Biochemist: The target is a glutamate decarboxylase from Clostridia, possibly just one domain, and the binder is a nanobody.

Target: MWTVIYIASDKETALKVEEAIRSEGFLVATREVMKSKRHGCYIEVIVPESEAQEAQNVILEKNL

Starting nanobody: QVQLVESGGGLVQAGGSLRLSCTASGYDIDDLLIAWYRQAPGKERELVAAILNEVYPYYADSVKGRFTISRDNTKNTVSLQMDSLKPEDTAVYYCNAVDLASVYPPLEEFWGQGTQVTVSS

Predicted structure:
């Protein structure tokens, strides 16, 4: 099972978070989600639920 | 919508090898994040290996160096080569897919029915 651990308003931020998690050896992916035609999209950073706590800790440690 | 079919399980002696396959229908595997999970009796289902794209395969520590995940887009298949098998690898192995191309919440996941792998000593 996969879960969303971070939501970014832009792709640069999402990739930064993704790379931080991946660099610690965890499985991570991103996907784009459509808000609306007016407001564009946001990016979800997703991980396996079994790694969610560890991935969240990486985000906190790196002040992301 | 997405149907996942696992194959290749069976009985093998310790030190032996098996190759599992997961074939998807209904979607191209290019659009899917494919993972292998396993579940032994009385234990929680655990992530074994995953392939996000051809660049970044992932392996759990317990299987690194022994298992190799690969994808064949021409056959719409992801395979798990399992070498140097141990009795603790005995489990039902499940194929899992996540649709990364969907732009709608919630996140959609798909599961196969599982294939039994039994490693005897």
């Amino acid at each position: 099972m996969w879960t969303v651990i971070y939501i970014a308003s832009d792709k640069e931020t999402a990739l930064k978070v993704e790379e931080a998690i991946r660099s610690e050896g965890f499985l991570v992916a991103t996907r784009e989600v459509m808000k609306s035609k007016r407001h564009g999209c946001y990016i979800e950073v997703i991980v396996p639920e079994s790694e969610a706590q560890e991935a969240q800790n990486v985000i906190l440690e790196k002040n992301l | 919508q997405v149907q996942l079919v696992e194959s290749g399980g069976g009985l093998v002696q310790a030190g032996g090898s098996l190759r599992l396959s997961c074939t998807a229908s209904g979607y191209d595997i290019d659009d899917l994040l494919i993972a292998w999970y396993r579940q032994a009796p009385g234990k929680e289902r655990e992530l074994v290996a995953a392939i996000l794209n051809e660049v970044y395969p992932y392996y759990a520590d317990s299987v690194k160096g022994r298992f190799t995940i690969s994808r064949d887009n021409t056959k719409n298949t992801v395979s798990l080569q399992m070498d140097s098998l141990k009795p603790e690898d005995t489990a039902v192995y499940y194929c899992n897919a996540v649709d990364l191309a969907s732009v709608y919440p919630p996140l959609e996941e798909f599961w196969g029915q599982g294939t039994q792998v039994t490693v005897s000593s």

Where is the site?

Structural biologist: Mainly on the target's strands and neighbouring loops, including W2, L27 and the stretch from A29 to M34. Nanobody numbering is simply sequential. All structures and outcomes here are computed, not measured.

Biochemist: What does the nanobody mutant L33→N + L107→A do?

Structural biologist: It ranks worse than the starting design, which remains the incumbent, our running best. Both leucines, in CDR1 and CDR3, lie against target W2, and L107 also reaches R31 and I46. The mutant has no reliable pose, but a polar amide and a methyl group probably cover that surface poorly.

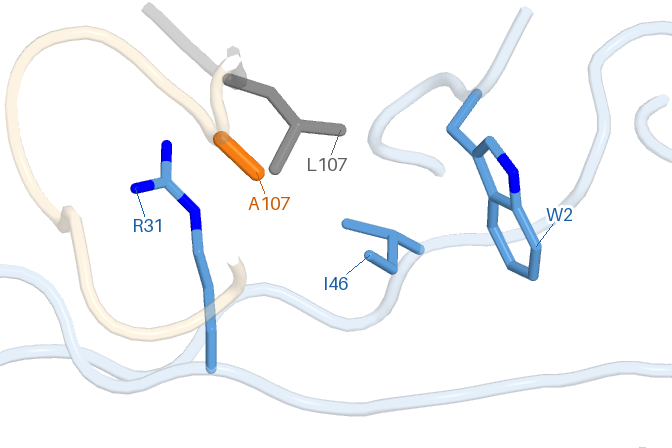
L107→A overlaid on the earlier pose near target W2, R31 and I46, with the old side chain gray, the new orange and target residues blue. Each close-up shows one of several predicted models, with close polar atoms joined by dashes; the text goes by what most predictions agree on, which may be fewer bonds.

Biochemist: And P105→A + L107→R?

Structural biologist: Predicted binding is reduced, again without a dependable pose. In the incumbent's CDR3, P105 rests on target V33. Alanine may loosen the loop, while arginine would bring positive charge near target R31. Either could be responsible.

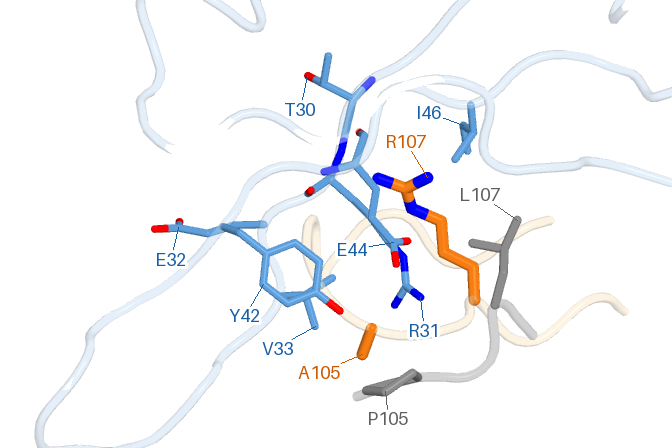
P105→A + L107→R overlaid on the earlier pose near target R31, V33 and I46.

Biochemist: What about Y58→W + V98→I?

Structural biologist: That comes out ahead in the prediction and becomes the incumbent. In CDR2, W58 keeps tyrosine's contact with target L27 and trades a hydrogen bond to E51 for one to the G25 backbone. I98 stays against target W2, and framework Y37 gains a bond to the M1 backbone. Larger nonpolar surfaces may fit more snugly.

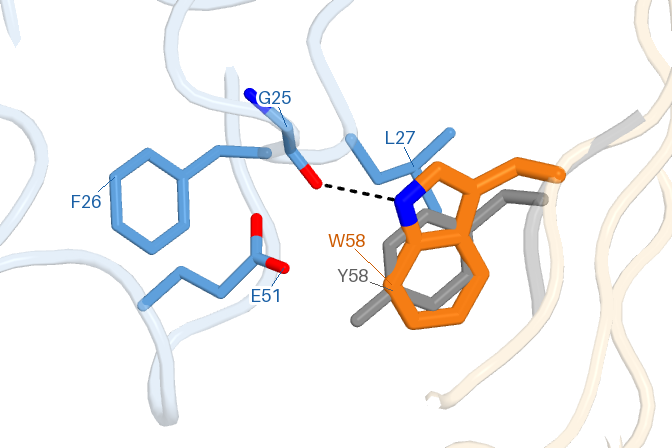
Y58→W beside target G25, L27 and E51.

Biochemist: How does W58→I + E109→I fare?

Structural biologist: Far worse in the ranking, with no trustworthy pose. Isoleucine side chains can reproduce neither W58's hydrogen bond to target G25 nor those from E109, in CDR3, to the backbone of M1 and W2. Greasiness alone seems insufficient.

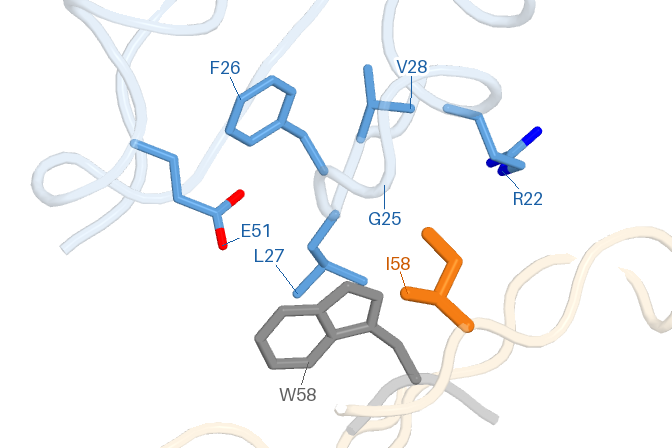
W58→I near target G25, F26 and L27.

Biochemist: And I98→H + S102→N?

Structural biologist: The predicted effect is strongly negative, and the pose is uncertain. Histidine puts a polar ring where I98 meets target W2, while asparagine might disturb the backbone bond from S102 to target R31.

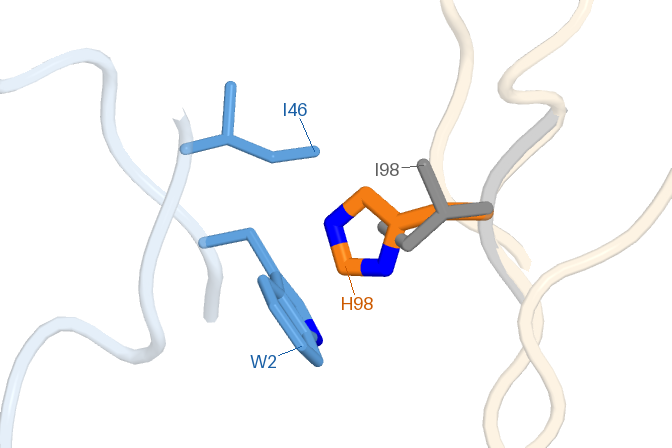
I98→H overlaid on the earlier pose near target W2 and I46.

Biochemist: What happens with A101→F + V103→T?

Structural biologist: Predicted binding is improved, so both carry forward. A101 has no steady contact, whereas F101 lies against target E32, plausibly adding buried surface. T103 still touches M34 but loses valine's backbone bond to it. Elsewhere, binder Y37 bonds to W2, and D99 and L100 engage R31, while the W58–G25, N96–W2 and S102–R31 bonds disappear. With so much shifting, credit is hard to assign.

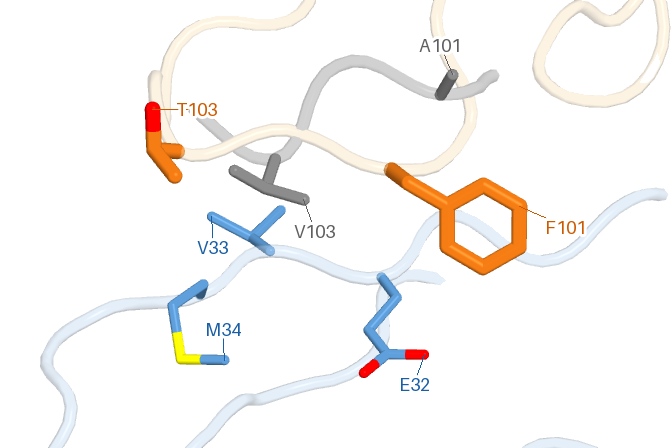
A101→F + V103→T along target E32, V33 and M34.

Biochemist: And S102→V + T103→E?

Structural biologist: It is expected to be a weaker binder. V102 preserves the backbone pairing with target E32 and M34 and adds contact with R31 and V33. But E103 only grazes M34, and binder D99, L100 and Y104 lose contacts with R31. A carboxylate may be a poor neighbour for methionine.

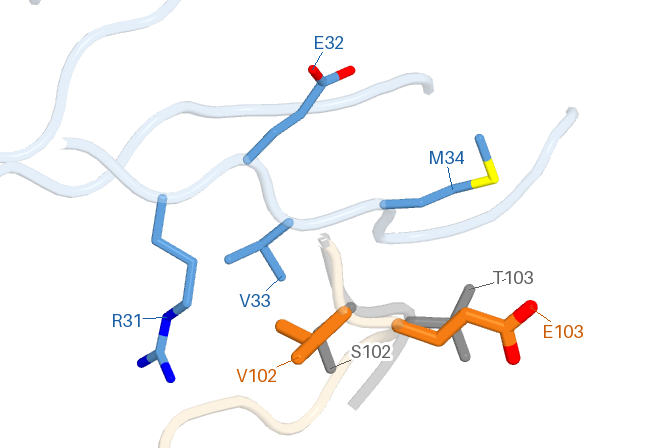
S102→V + T103→E along target R31 to M34.

Biochemist: How about D99→M + S102→T?

Structural biologist: This ranks better and is the new incumbent. T102 keeps the backbone pairing, and its branched side chain may favor a strand-like shape. M99 merely brushes target R31, losing aspartate's backbone bond. Binder L100 and Y104 also lose R31 contacts, but L107 settles against W2, T3 and R31, perhaps compensating.

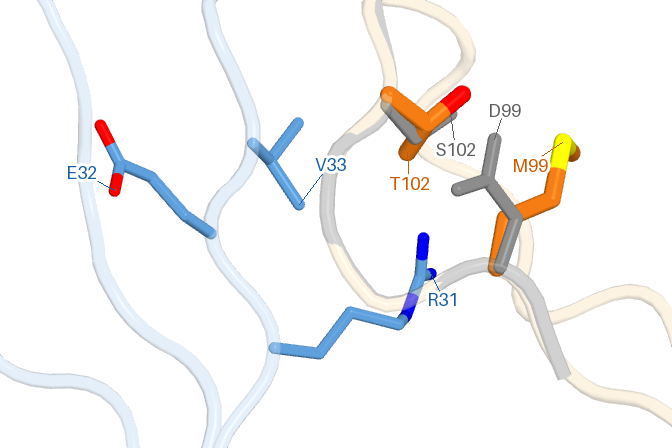
D99→M + S102→T near target R31, E32 and V33.

Biochemist: What does W58→Y + T102→S give?

Structural biologist: It falls behind in the prediction. Y58 still meets target L27, and S102 still pairs with E32 and M34, so the contacts don't explain the decline.

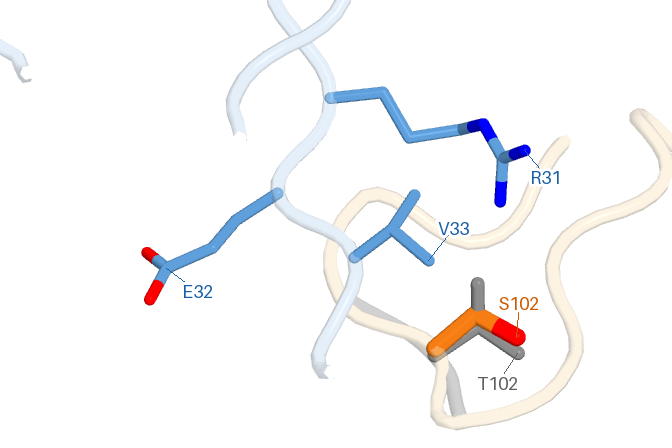
T102→S beside target R31, E32 and V33.

Biochemist: And L33→F + F101→L?

Structural biologist: Predicted binding is greatly reduced, although both residues touch more of the target. F33 extends from W2 to L27 and A29, and L101 adds M34 to E32. Crowding at 33 or losing the ring at 101 are only guesses.

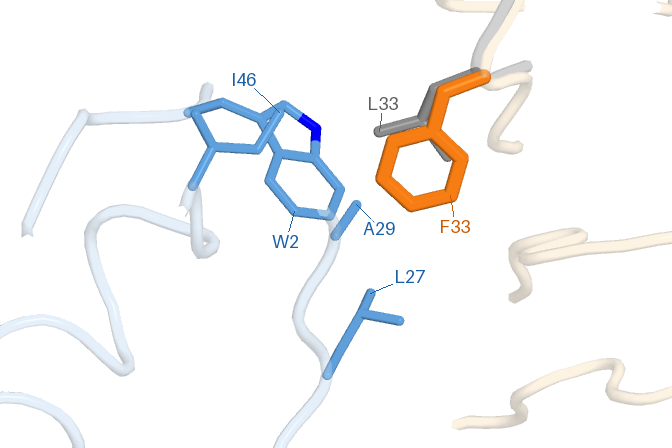
L33→F among target W2, L27, A29 and I46.

Biochemist: What about L52→V + N96→L?

Structural biologist: It comes out far ahead in the prediction and takes over as incumbent. V52, in CDR2, still rests on target A29, and L96, like asparagine, hardly reaches W2. Binder M99 and Y104 gain backbone bonds to R31, while E109 loses its packing against W2. Better seating of CDR3 is possible, but the changed residues' own contacts explain little.

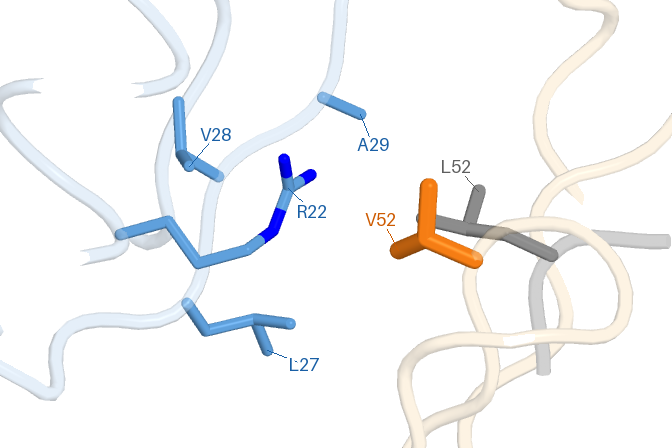
L52→V near target L27, V28 and A29.

Biochemist: And A50→M + T102→R?

Structural biologist: The predicted effect is sharply negative. M50, in CDR2, reaches target W2 as well as L27, while R102 keeps the backbone bond to E32 but loses that to M34. The binder's L47–P48, Y56–R22 and T103–M34 contacts also vanish, suggesting that added bulk shifts the nanobody.

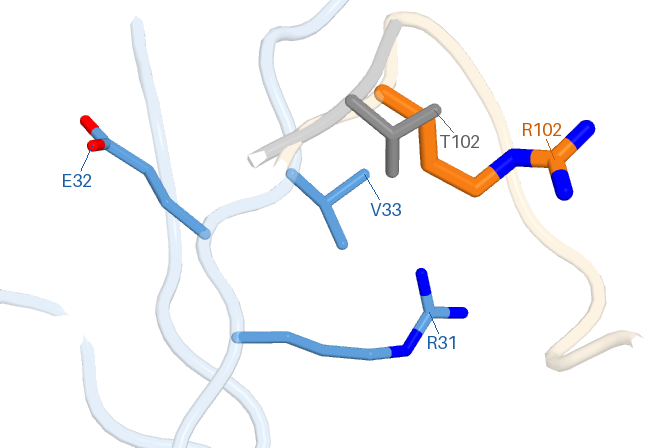
T102→R beside target R31, E32 and V33.

Biochemist: How does I29→V + P57→T do?

Structural biologist: Predicted binding is essentially unchanged, and the incumbent stays. These CDR1 and CDR2 positions make no steady target contact before or after.

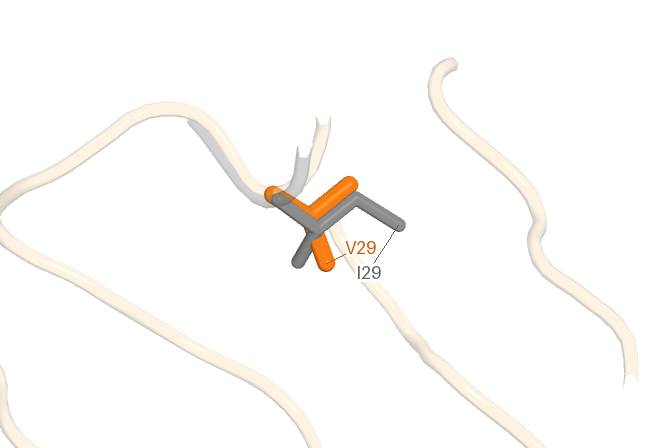
I29→V, with no target residue close enough to draw.

Biochemist: And W58→Y + I98→V?

Structural biologist: That ranks worse. Y58 keeps target L27 and regains the bond to E51, but V98 loses isoleucine's packing against W2 and only skims I46. This reverses an earlier favorable pair, supporting the larger residues together without separating their contributions.

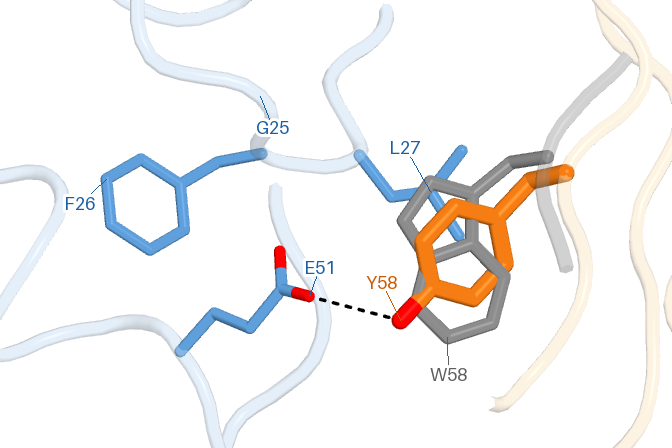
W58→Y beside target G25, L27 and E51.

Biochemist: What about A50→S + L100→W?

Structural biologist: It is expected to be a much weaker binder, and no convincing pose emerges. Serine would put a hydroxyl against nonpolar target L27, and tryptophan may be too bulky where L100 pairs with the E32 backbone.

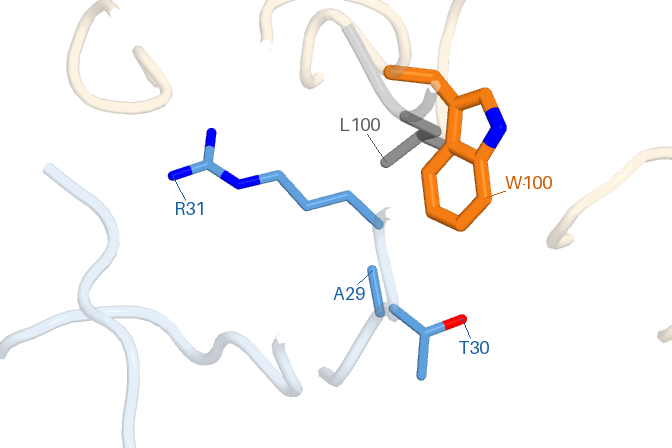
L100→W near target A29, T30 and R31.

Biochemist: And A50→F + L107→I?

Structural biologist: It lands far behind in the prediction. F50 still touches target L27, while I107 gains V4 but loses W2. The binder's L47–P48, V52–A29 and I98–I46 contacts go too. The ring may wedge the surfaces apart, or isoleucine's branching may fit poorly.

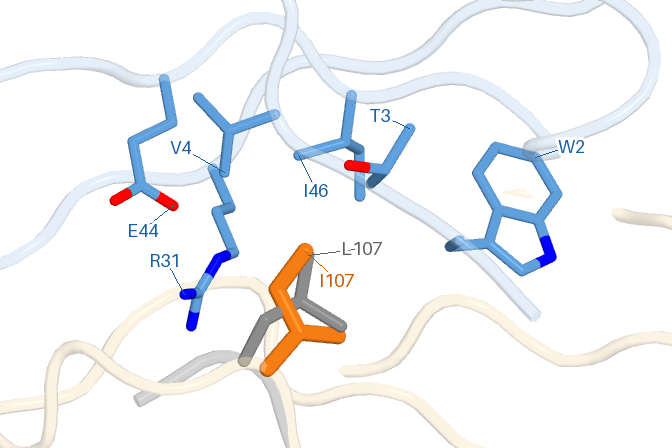
L107→I among target W2, T3, V4, R31 and I46.

Biochemist: What does L96→Y + P106→E do?

Structural biologist: Predicted binding is reduced. Y96 now lies against target W2 and bonds to its backbone, and E106 retains proline's backbone bond to R31. However, binder A50 loses L27 and P105 loses V33, so the new contact may come at the expense of overall fit.

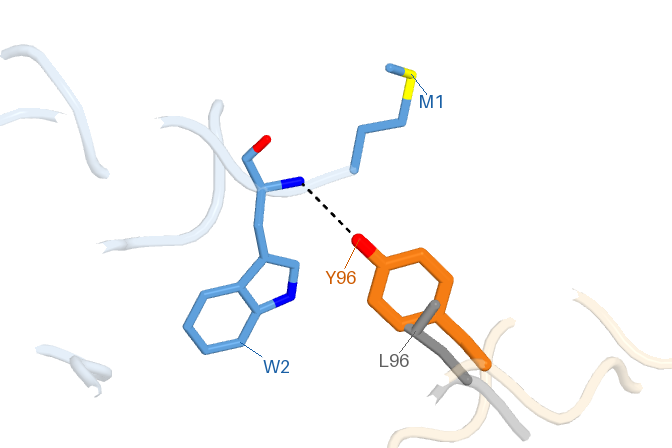
L96→Y beside target M1 and W2.

Biochemist: And L100→Q + P106→F?

Structural biologist: The predicted effect is negative. Q100 keeps the pairing with target E32 and adds a bond to the T30 backbone. Yet F106 loses its backbone bond to R31, as do binder M99, Y104 and P105. Proline may help shape the loop around that arginine, although E106 keeps its own bond without the ring.

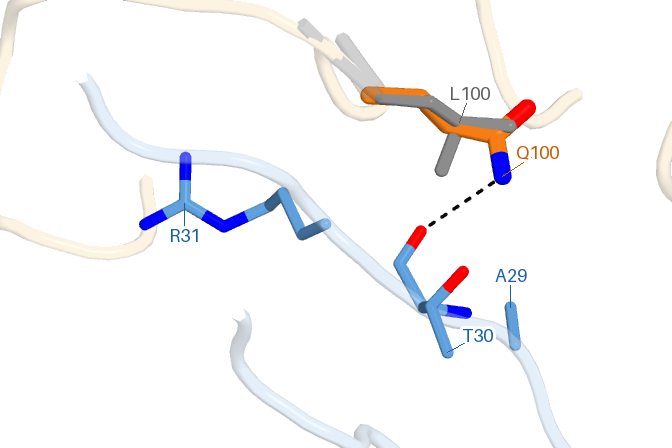
L100→Q near target A29, T30 and R31.

Biochemist: How about M99→F + P105→Y?

Structural biologist: It ranks worse. Y105 keeps target V33, reaches K35 and Y42, and bonds to the K35 backbone. But positions 99, 104 and 105 lose their backbone bonds to R31, and L107 loses T3. The new reach apparently doesn't repay those losses.

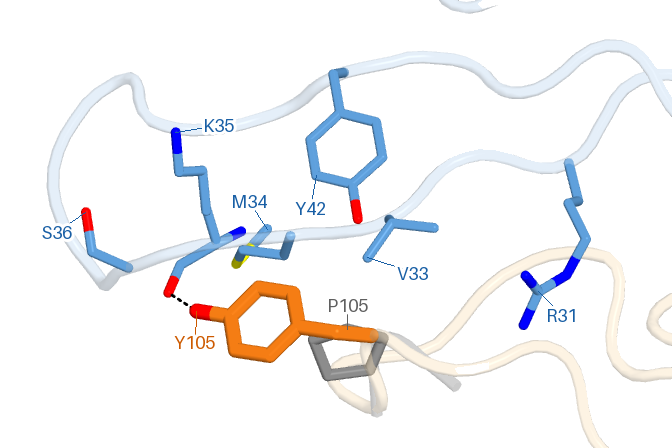
M99→F + P105→Y is shown at position 105, near target R31, V33, K35 and Y42.

Biochemist: Which design is best overall?

Structural biologist: The incumbent carrying L52→V + Y58→W + N96→L + V98→I + D99→M + A101→F + S102→T + V103→T. It ranks far better than the start, with a confidently predicted interface.

Final nanobody: QVQLVESGGGLVQAGGSLRLSCTASGYDIDDLLIAWYRQAPGKERELVAAIVNEVYPWYADSVKGRFTISRDNTKNTVSLQMDSLKPEDTAVYYCLAIMLFTTYPPLEEFWGQGTQVTVSS

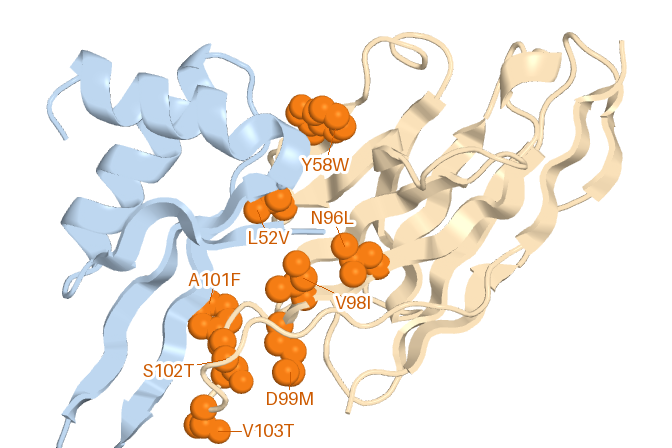
The whole final complex, with the target pale blue, the binder pale orange and side chains that differ from the start as orange spheres.

Biochemist: So what does this target want?

Structural biologist: The predictions favor fitted nonpolar side chains on its exposed face: binder L33, I98 and L107 around target W2, small A50 and broad W58 against L27, and V52 on A29. Leucine is favored at 96, despite little contact. At the edge, binder Y37 and E109 supply hydrogen bonds to W2.

They also favor a CDR3 whose backbone does much of the polar work. L100 and T102 pair with the target's E32–M34 stretch, F101 and T103 cover its side chains, and M99, Y104, P105 and P106 bond to R31 through their backbones.

Since changes come in pairs, individual preferences remain inferences. Still, the predictions argue against bulk or polarity at 50, replacing the leucines at 33 and 107, charge at 102 or 103, and replacing the prolines at 105 and 106. Extra contacts are not favored when they cost the existing fit.